The starting design was an antibody Fv set against a helix and adjoining loop of the UPF0102 protein HKN18_11740 from Paracoccaceae. All complexes described here were modeled, and their binding outcomes were predicted rather than measured.

Target sequence: MTGLANYHNGLAAEDAVELHYKRAGIEIFEERWRGAGGEIDLIGRDSDGLVFVEVKRSKTFARAAESLSRRQLSRIMLSAEDYVERMFPGQLVNMRIDLAMVDTSGQIKVLQNISIL

Starting design: VH: EVQLVQSGAEVKKPGASVKVSCKASGYTKTISTIHWVRQAPGQGLEWIGIIKTNDGTPTYARKFQGRVTMTADTSTSTVYMELSSLRSEDTAVYYCARYVRMSSDKAAYWGQGTLVTVSS VL: DVQVTQSPSSLSASVGDRVTITCRSSQSLLEFYGISLLSWYLHKPGKAPQLLIYEATSRYSGVPDRFSGSGSGTDFTLTISSLQPEDFATYYCQQAGGGGSTFGQGTKVEIK

In silico complex, binder last:
């Protein structure tokens, strides 16, 4: 049942991250959205545009950041573009990808706009 | 930098079909969506539809439903737009376009255009 | 069906003039999460369309400051504060909504 326990722990992390964004005034309106590059954990917006969030849980923030590969980032970028083309065909929109890291104590750290690197 | 290079001009008779190609070059191997737009002489810009390059899924403007077919070849980074049952009013310059929103080069890229002339 | 209508269809102006072009949508574009999904393009014969404004008010990279976009809901405006020789062209608004994309019919800006 290790996979089921990990699944439930992942849900708690995403819920905690969603609440973290809401408290910062960022509306989350999609969860676990499946696009052309795969699943995006959270989608929302702030006053500056759309926010696409990858949630990573690990023992430390450093390990969580290390777990995001360039290939995974490319797939998230592809799904984010897919979302925009479905919803807003033929439009440029302001958008970013964030990495939300959750450690074993439940603390959250967000790296904003990670697609530009 | 991204370039979209289109196939050359075509001359067709009414009732024929035309197939225009659009190849991405000079940048990333992943093209998510290509838009097709045309302009007939003396007319405005007209959106024809889109195709997702990763799985070949198209969406067509209502006016062109039933006459347009879009396909994608991801191995060559090329998409195709085929318009059938051509009429003289289909004479136009046809453009492909791609929008990049996420990278440091947020941009709208356009092909050079393909003139299609339909004459009896 | 969401339709956009531009006004005027054409205008004559001189270098240095302030030019205003309007675009009216048949339905409000704010329904898409507070994002105004309207773009402005410049088009010259023999050239590909050139994006000027996106999200109603955001200037595209490399577009001169004399171009500005405004409006929300159903009414949008492109303003050229001081017309230059290279600005004589046809201008189009483009919207996304209702499951597709449409261009306005165009506004031709001609030299007086």
């Amino acid at each position: 049942m290790t996979g089921l326990a990990n699944y439930h722990n992942g849900l708690a992390a995403e819920d905690a991250v969603e609440l973290h964004y809401k408290r910062a005034g960022i509306e989350i309106f999609e969860e676990r959205w499946r696009g052309a590059g795969g699943e995006i954990d959270l989608i929302g917006r702030d006053s500056d545009g759309l926010v696409f969030v990858e949630v990573k849980r690990s023992k430390t923030f450093a390990r969580a950041a290390e777990s995001l590969s360039r290939r995974q980032l490319s797939r998230i970028m592809l799904s984010a573009e897919d979302y925009v083309e479905r919803m807003f065909p033929g439009q440029l929109v302001n958008m970013r990808i964030d990495l939300a890291m959750v450690d074993t104590s439940g603390q959250i750290k967000v790296l904003q706009n990670i697609s530009i690197l | 930098e991204v370039q979209l290079v289109q196939s050359g001009a075509e001359v067709k008779k009414p009732g024929a079909s035309v197939k225009v190609s659009c190849k991405a070059s000079g940048y990333t191997k992943t093209i998510s969506t290509i838009h097709w737009v045309r302009q007939a002489p003396g007319q405005g810009l007209e959106w024809i539809g889109i195709i997702k390059t990763n799985d070949g899924t198209p969406t067509y403007a209502r006016k062109f439903q039933g006459r347009v077919t879009m396909t994608a070849d991801t191995s060559t980074s090329t998409v195709y737009m085929e318009l059938s049952s051509l009429r003289s009013e289909d004479t136009a310059v046809y453009y492909c376009a791609r929008y990049v929103r996420m990278s440091s080069d947020k941009a709208a890229y356009w092909g050079q255009g393909t003139l299609v002339t339909v004459s009896s | 069906d969401v339709q956009v209508t531009q006004s005027p269809s054409s205008l004559s102006a001189s270098v240095g003039d302030r030019v205003t072009i309007t675009c009216r949508s048949s339905q409000s574009l704010l329904e898409f999460y507070g994002i105004s999904l309207l773009s402005w393009y410049l088009h010259k014969p023999g050239k590909a369309p050139q994006l000027l404004i996106y999200e109603a008010t955001s200037r595209y990279s490399g577009v001169p400051d004399r171009f500005s976009g405004s409006g929300s809901g159903t009414d949008f405006t492109l303003t050229i504060s001081s017309l230059q020789p290279e600005d004589f062209a046809t201008y189009y608004c483009q919207q996304a909504g209702g499951g597709g994309s449409t261009f306005g019919q165009g506004t031709k800006v001609e030299i007086k």

The prefixes H: and L: mark the heavy and light chains, each numbered sequentially, and unprefixed residues belong to the target. On the helix, H:Arg101 formed salt bridges with Glu81 and Glu85, while H:Met102 lay against Met77 and nearby Met95 and Ile97. Both chains surrounded the loop from Phe88 to Asn94.

The first trial changed H:alanine 107 to lysine and L:isoleucine 35 to leucine. Predicted binding improved. The differently branched leucine kept the contact with Leu50 and also reached Gly49, while H:Lys107, like the alanine, only grazed Leu92. L:Leu37 lost its packing against Gln91. These modest shifts did not reveal which substitution helped, and both entered the parent sequence, the best design so far.

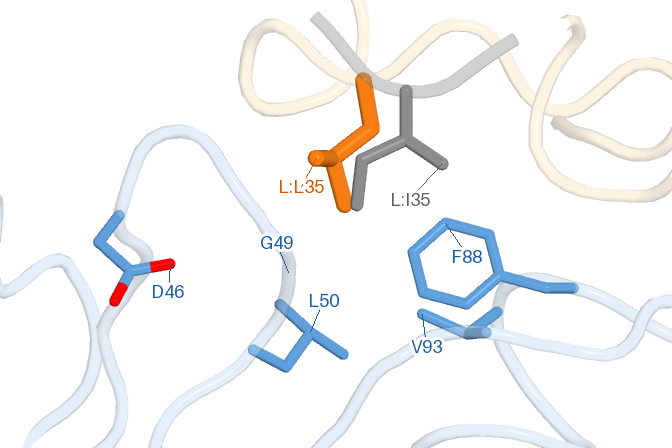
L:isoleucine 35 (gray) to leucine (orange), with target residues including Gly49 and Leu50 in blue. Each close-up shows one of several predicted models, with close polar atoms joined by dashes; only those that persist from model to model count as bonds in the text.

Changing H:threonine 33 to valine and L:tyrosine 33 to phenylalanine was predicted to weaken binding greatly. The threonine had rested on Glu85, and the tyrosine on Phe29, Met87 and Phe88, with a backbone hydrogen bond to Arg45. Each substitution removed a hydroxyl, but the variant could not be placed reliably, leaving the cause unresolved.

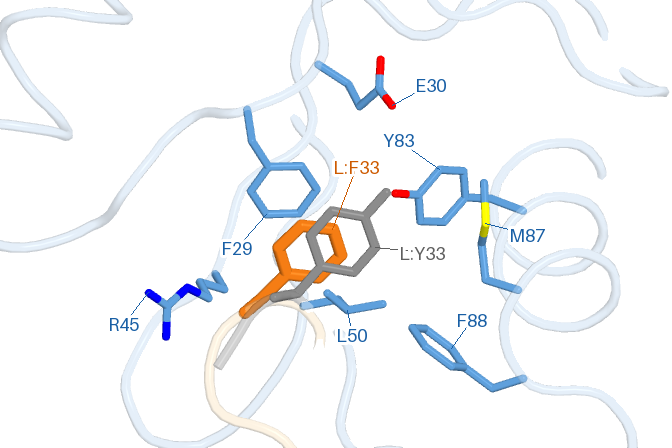
L:tyrosine 33 to phenylalanine, near Phe29, Arg45, Met87 and Phe88.

The third trial, H:methionine 102 to alanine with L:alanine 96 to glutamate, was strongly disfavored by the calculation. No dependable complex emerged. Alanine probably fell short of the hydrophobic patch of Met77, Met95 and Ile97, while glutamate brought a charge where a methyl group had met Phe88, Pro89 and Gln91.

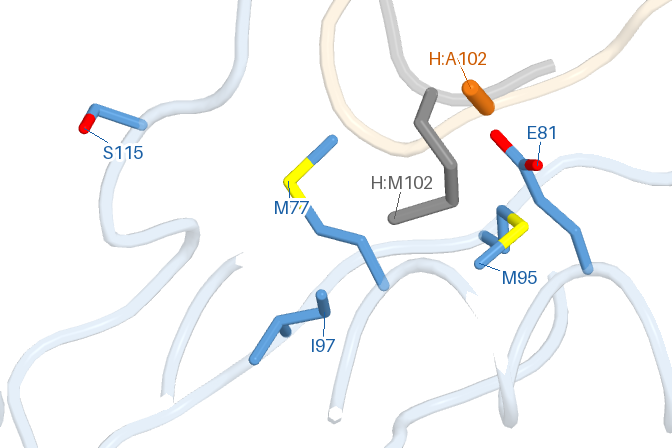
H:methionine 102 to alanine, beside Met77, Glu81, Met95 and Ile97.

Next, H:tyrosine 99 to histidine was paired with L:glycine 97 to tyrosine, and predicted binding fell sharply. H:Tyr99 had covered Gly90 and Leu92, whereas L:Gly97 had scarcely reached Met87. A more polar ring at the first site or crowding at the second might have been responsible, but the binder's position was too uncertain to tell.

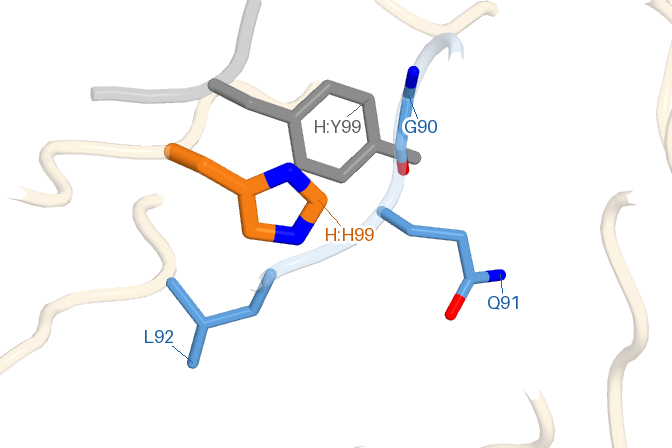
H:tyrosine 99 to histidine, with Gly90, Gln91 and Leu92.

The calculation also strongly disfavored H:tyrosine 99 to lysine with L:tyrosine 33 to tryptophan. It produced no trustworthy arrangement. Lysine may have been a poor replacement for a ring against Leu92, and tryptophan may have fitted badly beside Phe29 and Phe88.

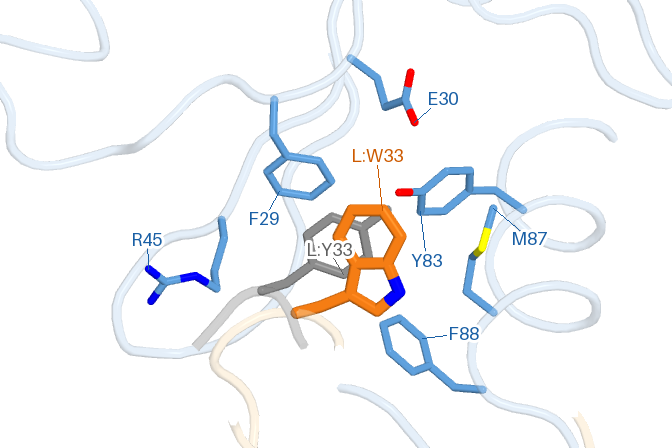
L:tyrosine 33 to tryptophan, near Phe29, Arg45 and Phe88.

In the sixth trial, L:tyrosine 33 to glutamine and L:leucine 38 to phenylalanine reduced predicted binding. Glutamine retained the Phe29 contact and the backbone hydrogen bond to Arg45, but leaned on Arg45 in place of Met87 and Phe88. L:Phe38 gained a backbone hydrogen bond to Gln91, which perhaps could not offset the lost hydrophobic packing.

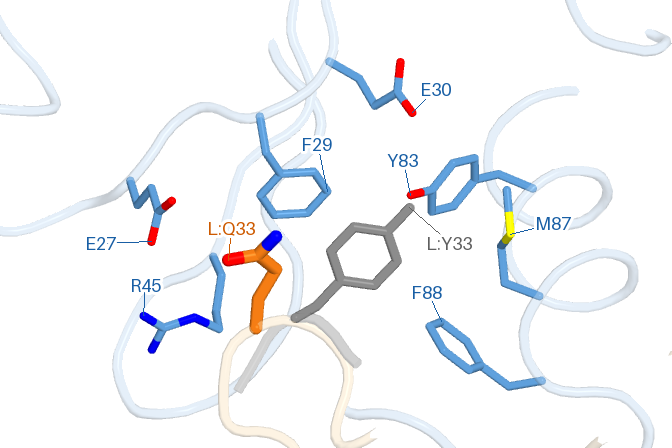
L:tyrosine 33 to glutamine, with Phe29, Arg45, Met87 and Phe88.

L:tyrosine 33 to phenylalanine returned alongside L:glycine 100 to proline, and predicted binding was greatly reduced. The model offered no reliable contacts. The glycine had only brushed Pro89, although proline could have distorted the binder's loop. Phenylalanine came under suspicion after this second loss, but it had never been tested alone.

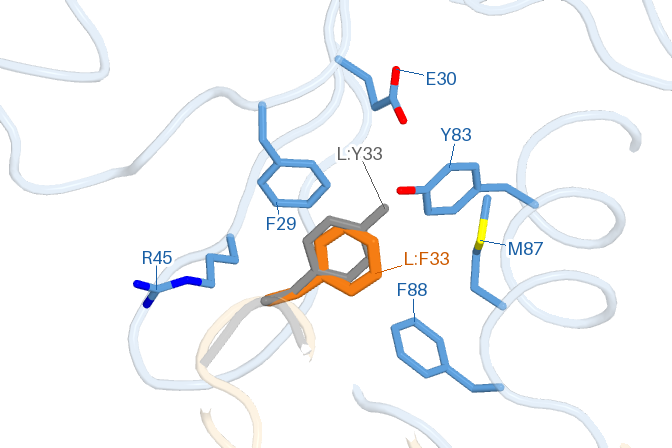
L:tyrosine 33 to phenylalanine, beside Phe29, Tyr83 and Phe88.

The eighth trial combined H:asparagine 54 to aspartate with H:tyrosine 99 to phenylalanine and was predicted to strengthen binding. Phenylalanine still covered Gly90 and Leu92, suggesting that the hydroxyl was dispensable. H:Asp54, like the asparagine, hardly touched Ala36, and L:Leu37 regained its contact with Gln91. The contacts gave no clear reason for the gain. Both substitutions joined the parent sequence.

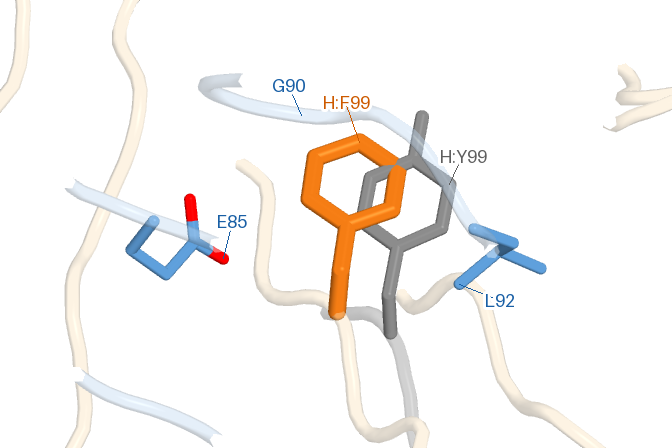
H:tyrosine 99 to phenylalanine, with Glu85, Gly90 and Leu92.

Changing H:threonine 30 to tryptophan and H:isoleucine 31 to tyrosine left predicted binding essentially unchanged. Despite its size, tryptophan made only the same glancing contact with Leu78. Tyrosine traded the isoleucine's packing on Ala36 and Leu78 for Glu81, and H:Lys106 gained a hydrogen bond to Asn94. The extra bulk seemed to offer no net benefit, and the parent sequence was retained.

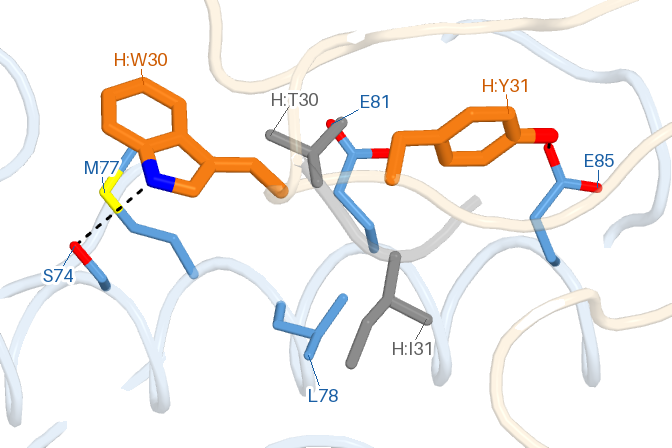
H:threonine 30 to tryptophan and H:isoleucine 31 to tyrosine near Leu78 and Glu81, with the old binder laid onto the new pose.

In the tenth trial, L:leucine 37 to methionine with L:tyrosine 54 to glutamate was strongly disfavored by the calculation. The leucine had nestled among Phe88, Gln91 and Val93, and the framework tyrosine had covered Leu92. Without a reliable complex, one could only infer that a more flexible side chain or a new charge suited this largely hydrophobic surface poorly.

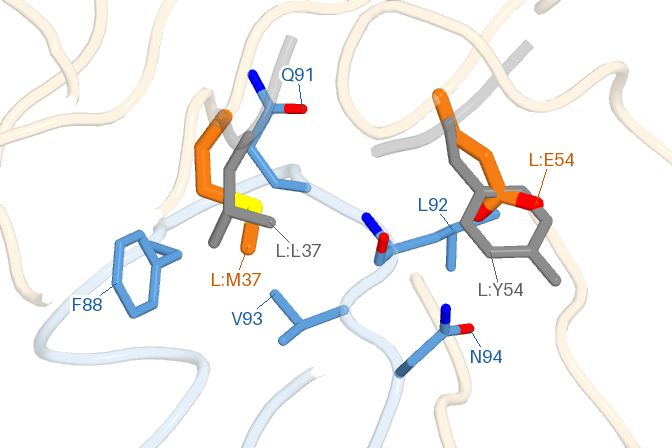
L:leucine 37 to methionine and L:tyrosine 54 to glutamate, around Phe88, Gln91, Leu92 and Val93.

L:tyrosine 33 to isoleucine, together with L:tyrosine 54 to valine, greatly reduced predicted binding. Both new residues kept the old partners, including Phe29 and Phe88 for isoleucine and Leu92 for valine. However, L:Glu55 lost a hydrogen bond to Asn94, and H:Ile31 lost its packing on Leu78. Smaller, branched side chains may have supported the wider interface less well than the rings.

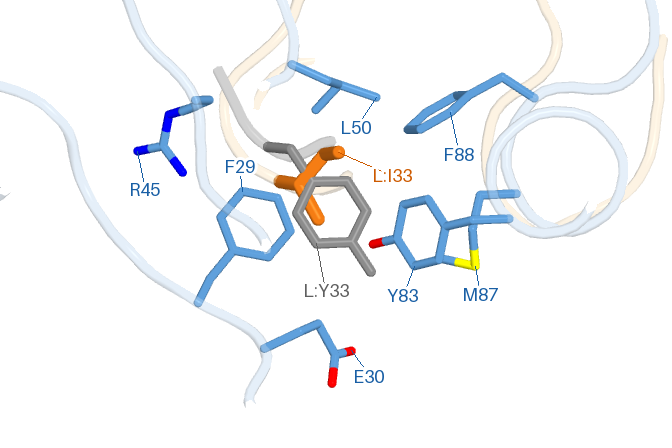
L:tyrosine 33 to isoleucine, near Phe29, Arg45 and Phe88.

The twelfth trial, H:lysine 52 to tyrosine with L:glutamine 94 to histidine, was favored by the calculation. Tyrosine gave up the lysine's salt bridge with Asp82, but lay against Glu85 and Arg86 and hydrogen-bonded to the Glu85 backbone. H:Asp54 and H:Asp55 now formed salt bridges with Arg86, possibly because a competing positive charge had gone. Histidine kept the backbone hydrogen bond to Gln91, added a side-chain bond to it, and packed against Gly90 and Gln91. Either substitution could have driven the gain, and both passed into the parent sequence.

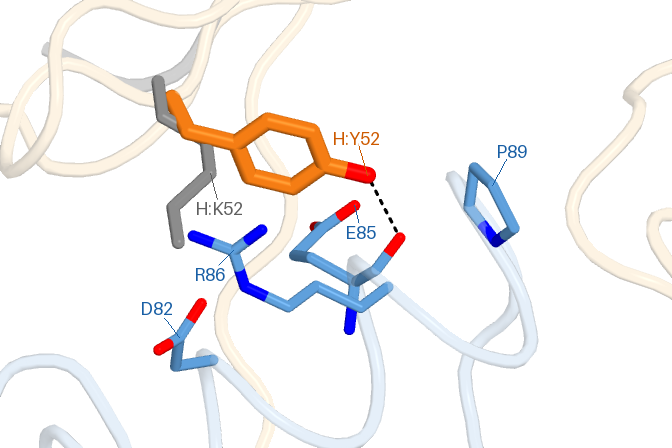
H:lysine 52 to tyrosine, with Asp82, Glu85 and Arg86.

With H:aspartate 55 to glycine and L:tyrosine 60 to phenylalanine, predicted binding stayed about the same. Phenylalanine preserved the contact with Leu92. Glycine gave up a salt bridge to Arg86, and H:His35 and H:Tyr52 lost hydrogen bonds to the target backbone, although H:His35 gained packing on Glu85. The salt bridge from H:Asp55 thus appeared dispensable. Neither substitution was kept.

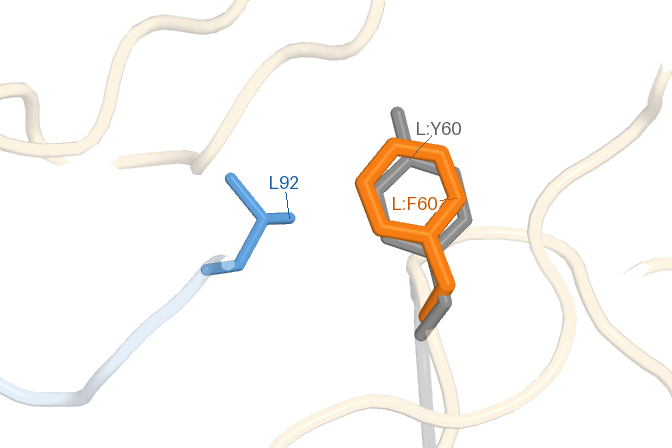
L:tyrosine 60 to phenylalanine, beside Leu92.

The next trial changed H:phenylalanine 99 to histidine and L:glycine 34 to glutamate, and was predicted to weaken binding. Histidine maintained the packing on Gly90 and Leu92 and added a hydrogen bond to the Gly90 backbone. Glutamate formed a salt bridge with Arg45, which glycine had barely reached. These gains did not explain the result, but burying polar groups or losing glycine's flexibility may have cost more than the new bonds returned.

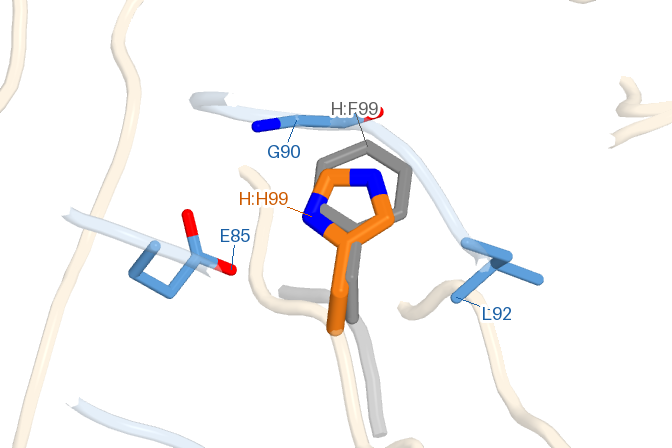
H:phenylalanine 99 to histidine, near Glu85, Gly90 and Leu92.

Pairing H:aspartate 55 to threonine with H:methionine 102 to arginine reduced predicted binding. Threonine lost the salt bridge to Arg86, while arginine still met Met77 and Glu81 but no longer packed against Met95 or Ile97. Because removing H:Asp55 had been tolerated earlier, the lost hydrophobic contact seemed the likelier cause.

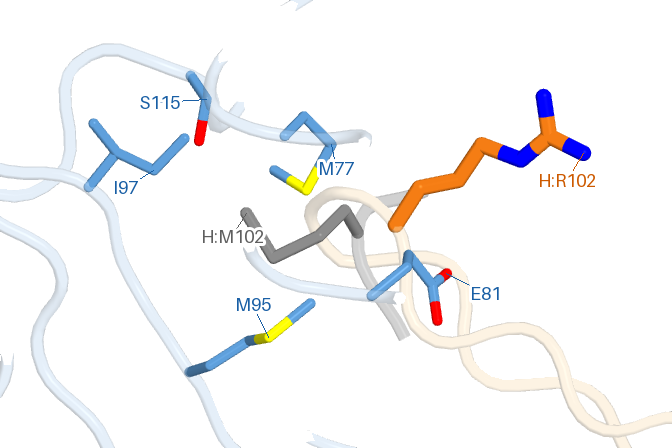
H:methionine 102 to arginine, with Met77, Glu81, Met95 and Ile97.

In the sixteenth trial, H:isoleucine 50 to histidine and L:serine 39 to leucine were predicted to weaken binding greatly. Histidine touched Pro89 where isoleucine had met Glu85, and leucine replaced the serine's hydrogen bond to Gln91 with packing alone. H:Asp54 also lost its salt bridge to Arg86. Crowding Gln91 while depriving it of a polar partner was one plausible cause.

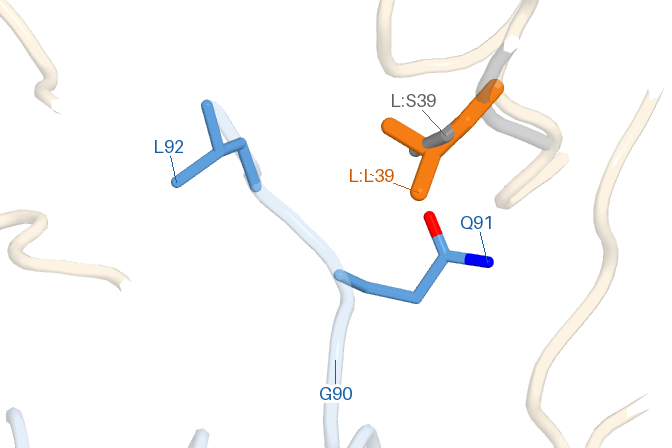
L:serine 39 to leucine, beside Gly90, Gln91 and Leu92.

The parent sequence from the twelfth trial was the best of the series, with predicted binding greatly improved over the start. It carried H:Tyr52, H:Asp54, H:Phe99, H:Lys107, L:Leu35 and L:His94.

Final design: VH: EVQLVQSGAEVKKPGASVKVSCKASGYTKTISTIHWVRQAPGQGLEWIGIIYTDDGTPTYARKFQGRVTMTADTSTSTVYMELSSLRSEDTAVYYCARFVRMSSDKKAYWGQGTLVTVSS VL: DVQVTQSPSSLSASVGDRVTITCRSSQSLLEFYGLSLLSWYLHKPGKAPQLLIYEATSRYSGVPDRFSGSGSGTDFTLTISSLQPEDFATYYCHQAGGGGSTFGQGTKVEIK

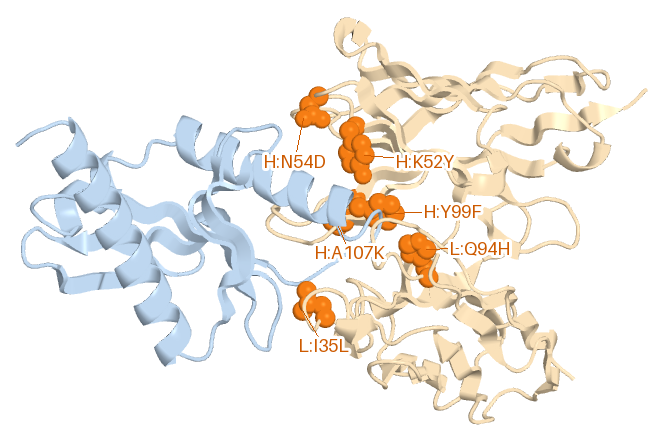
The final complex, with the target in pale blue, the binder in pale orange and side chains that differ from the start as orange spheres.

Because substitutions came in pairs, preferences at single positions remained inferences. Along the helix, the predictions favored designs with H:Arg101 against Glu81 and Glu85, a long hydrophobic side chain like H:Met102 reaching Met95 and Ile97, and aromatic H:Tyr52 with acidic H:Asp54 beside Arg86. Around the loop, they favored hydrogen-bonding partners for Gln91, supplied by L:Ser39 and L:His94, and rings against Leu92, supplied by H:Phe99 and L:Tyr54. They also favored keeping L:Tyr33 and L:Leu37 against Phe88. They disfavored designs that replaced L:Tyr33, shortened H:Met102 or L:Tyr54, put leucine in place of L:Ser39, or introduced charge at hydrophobic contacts.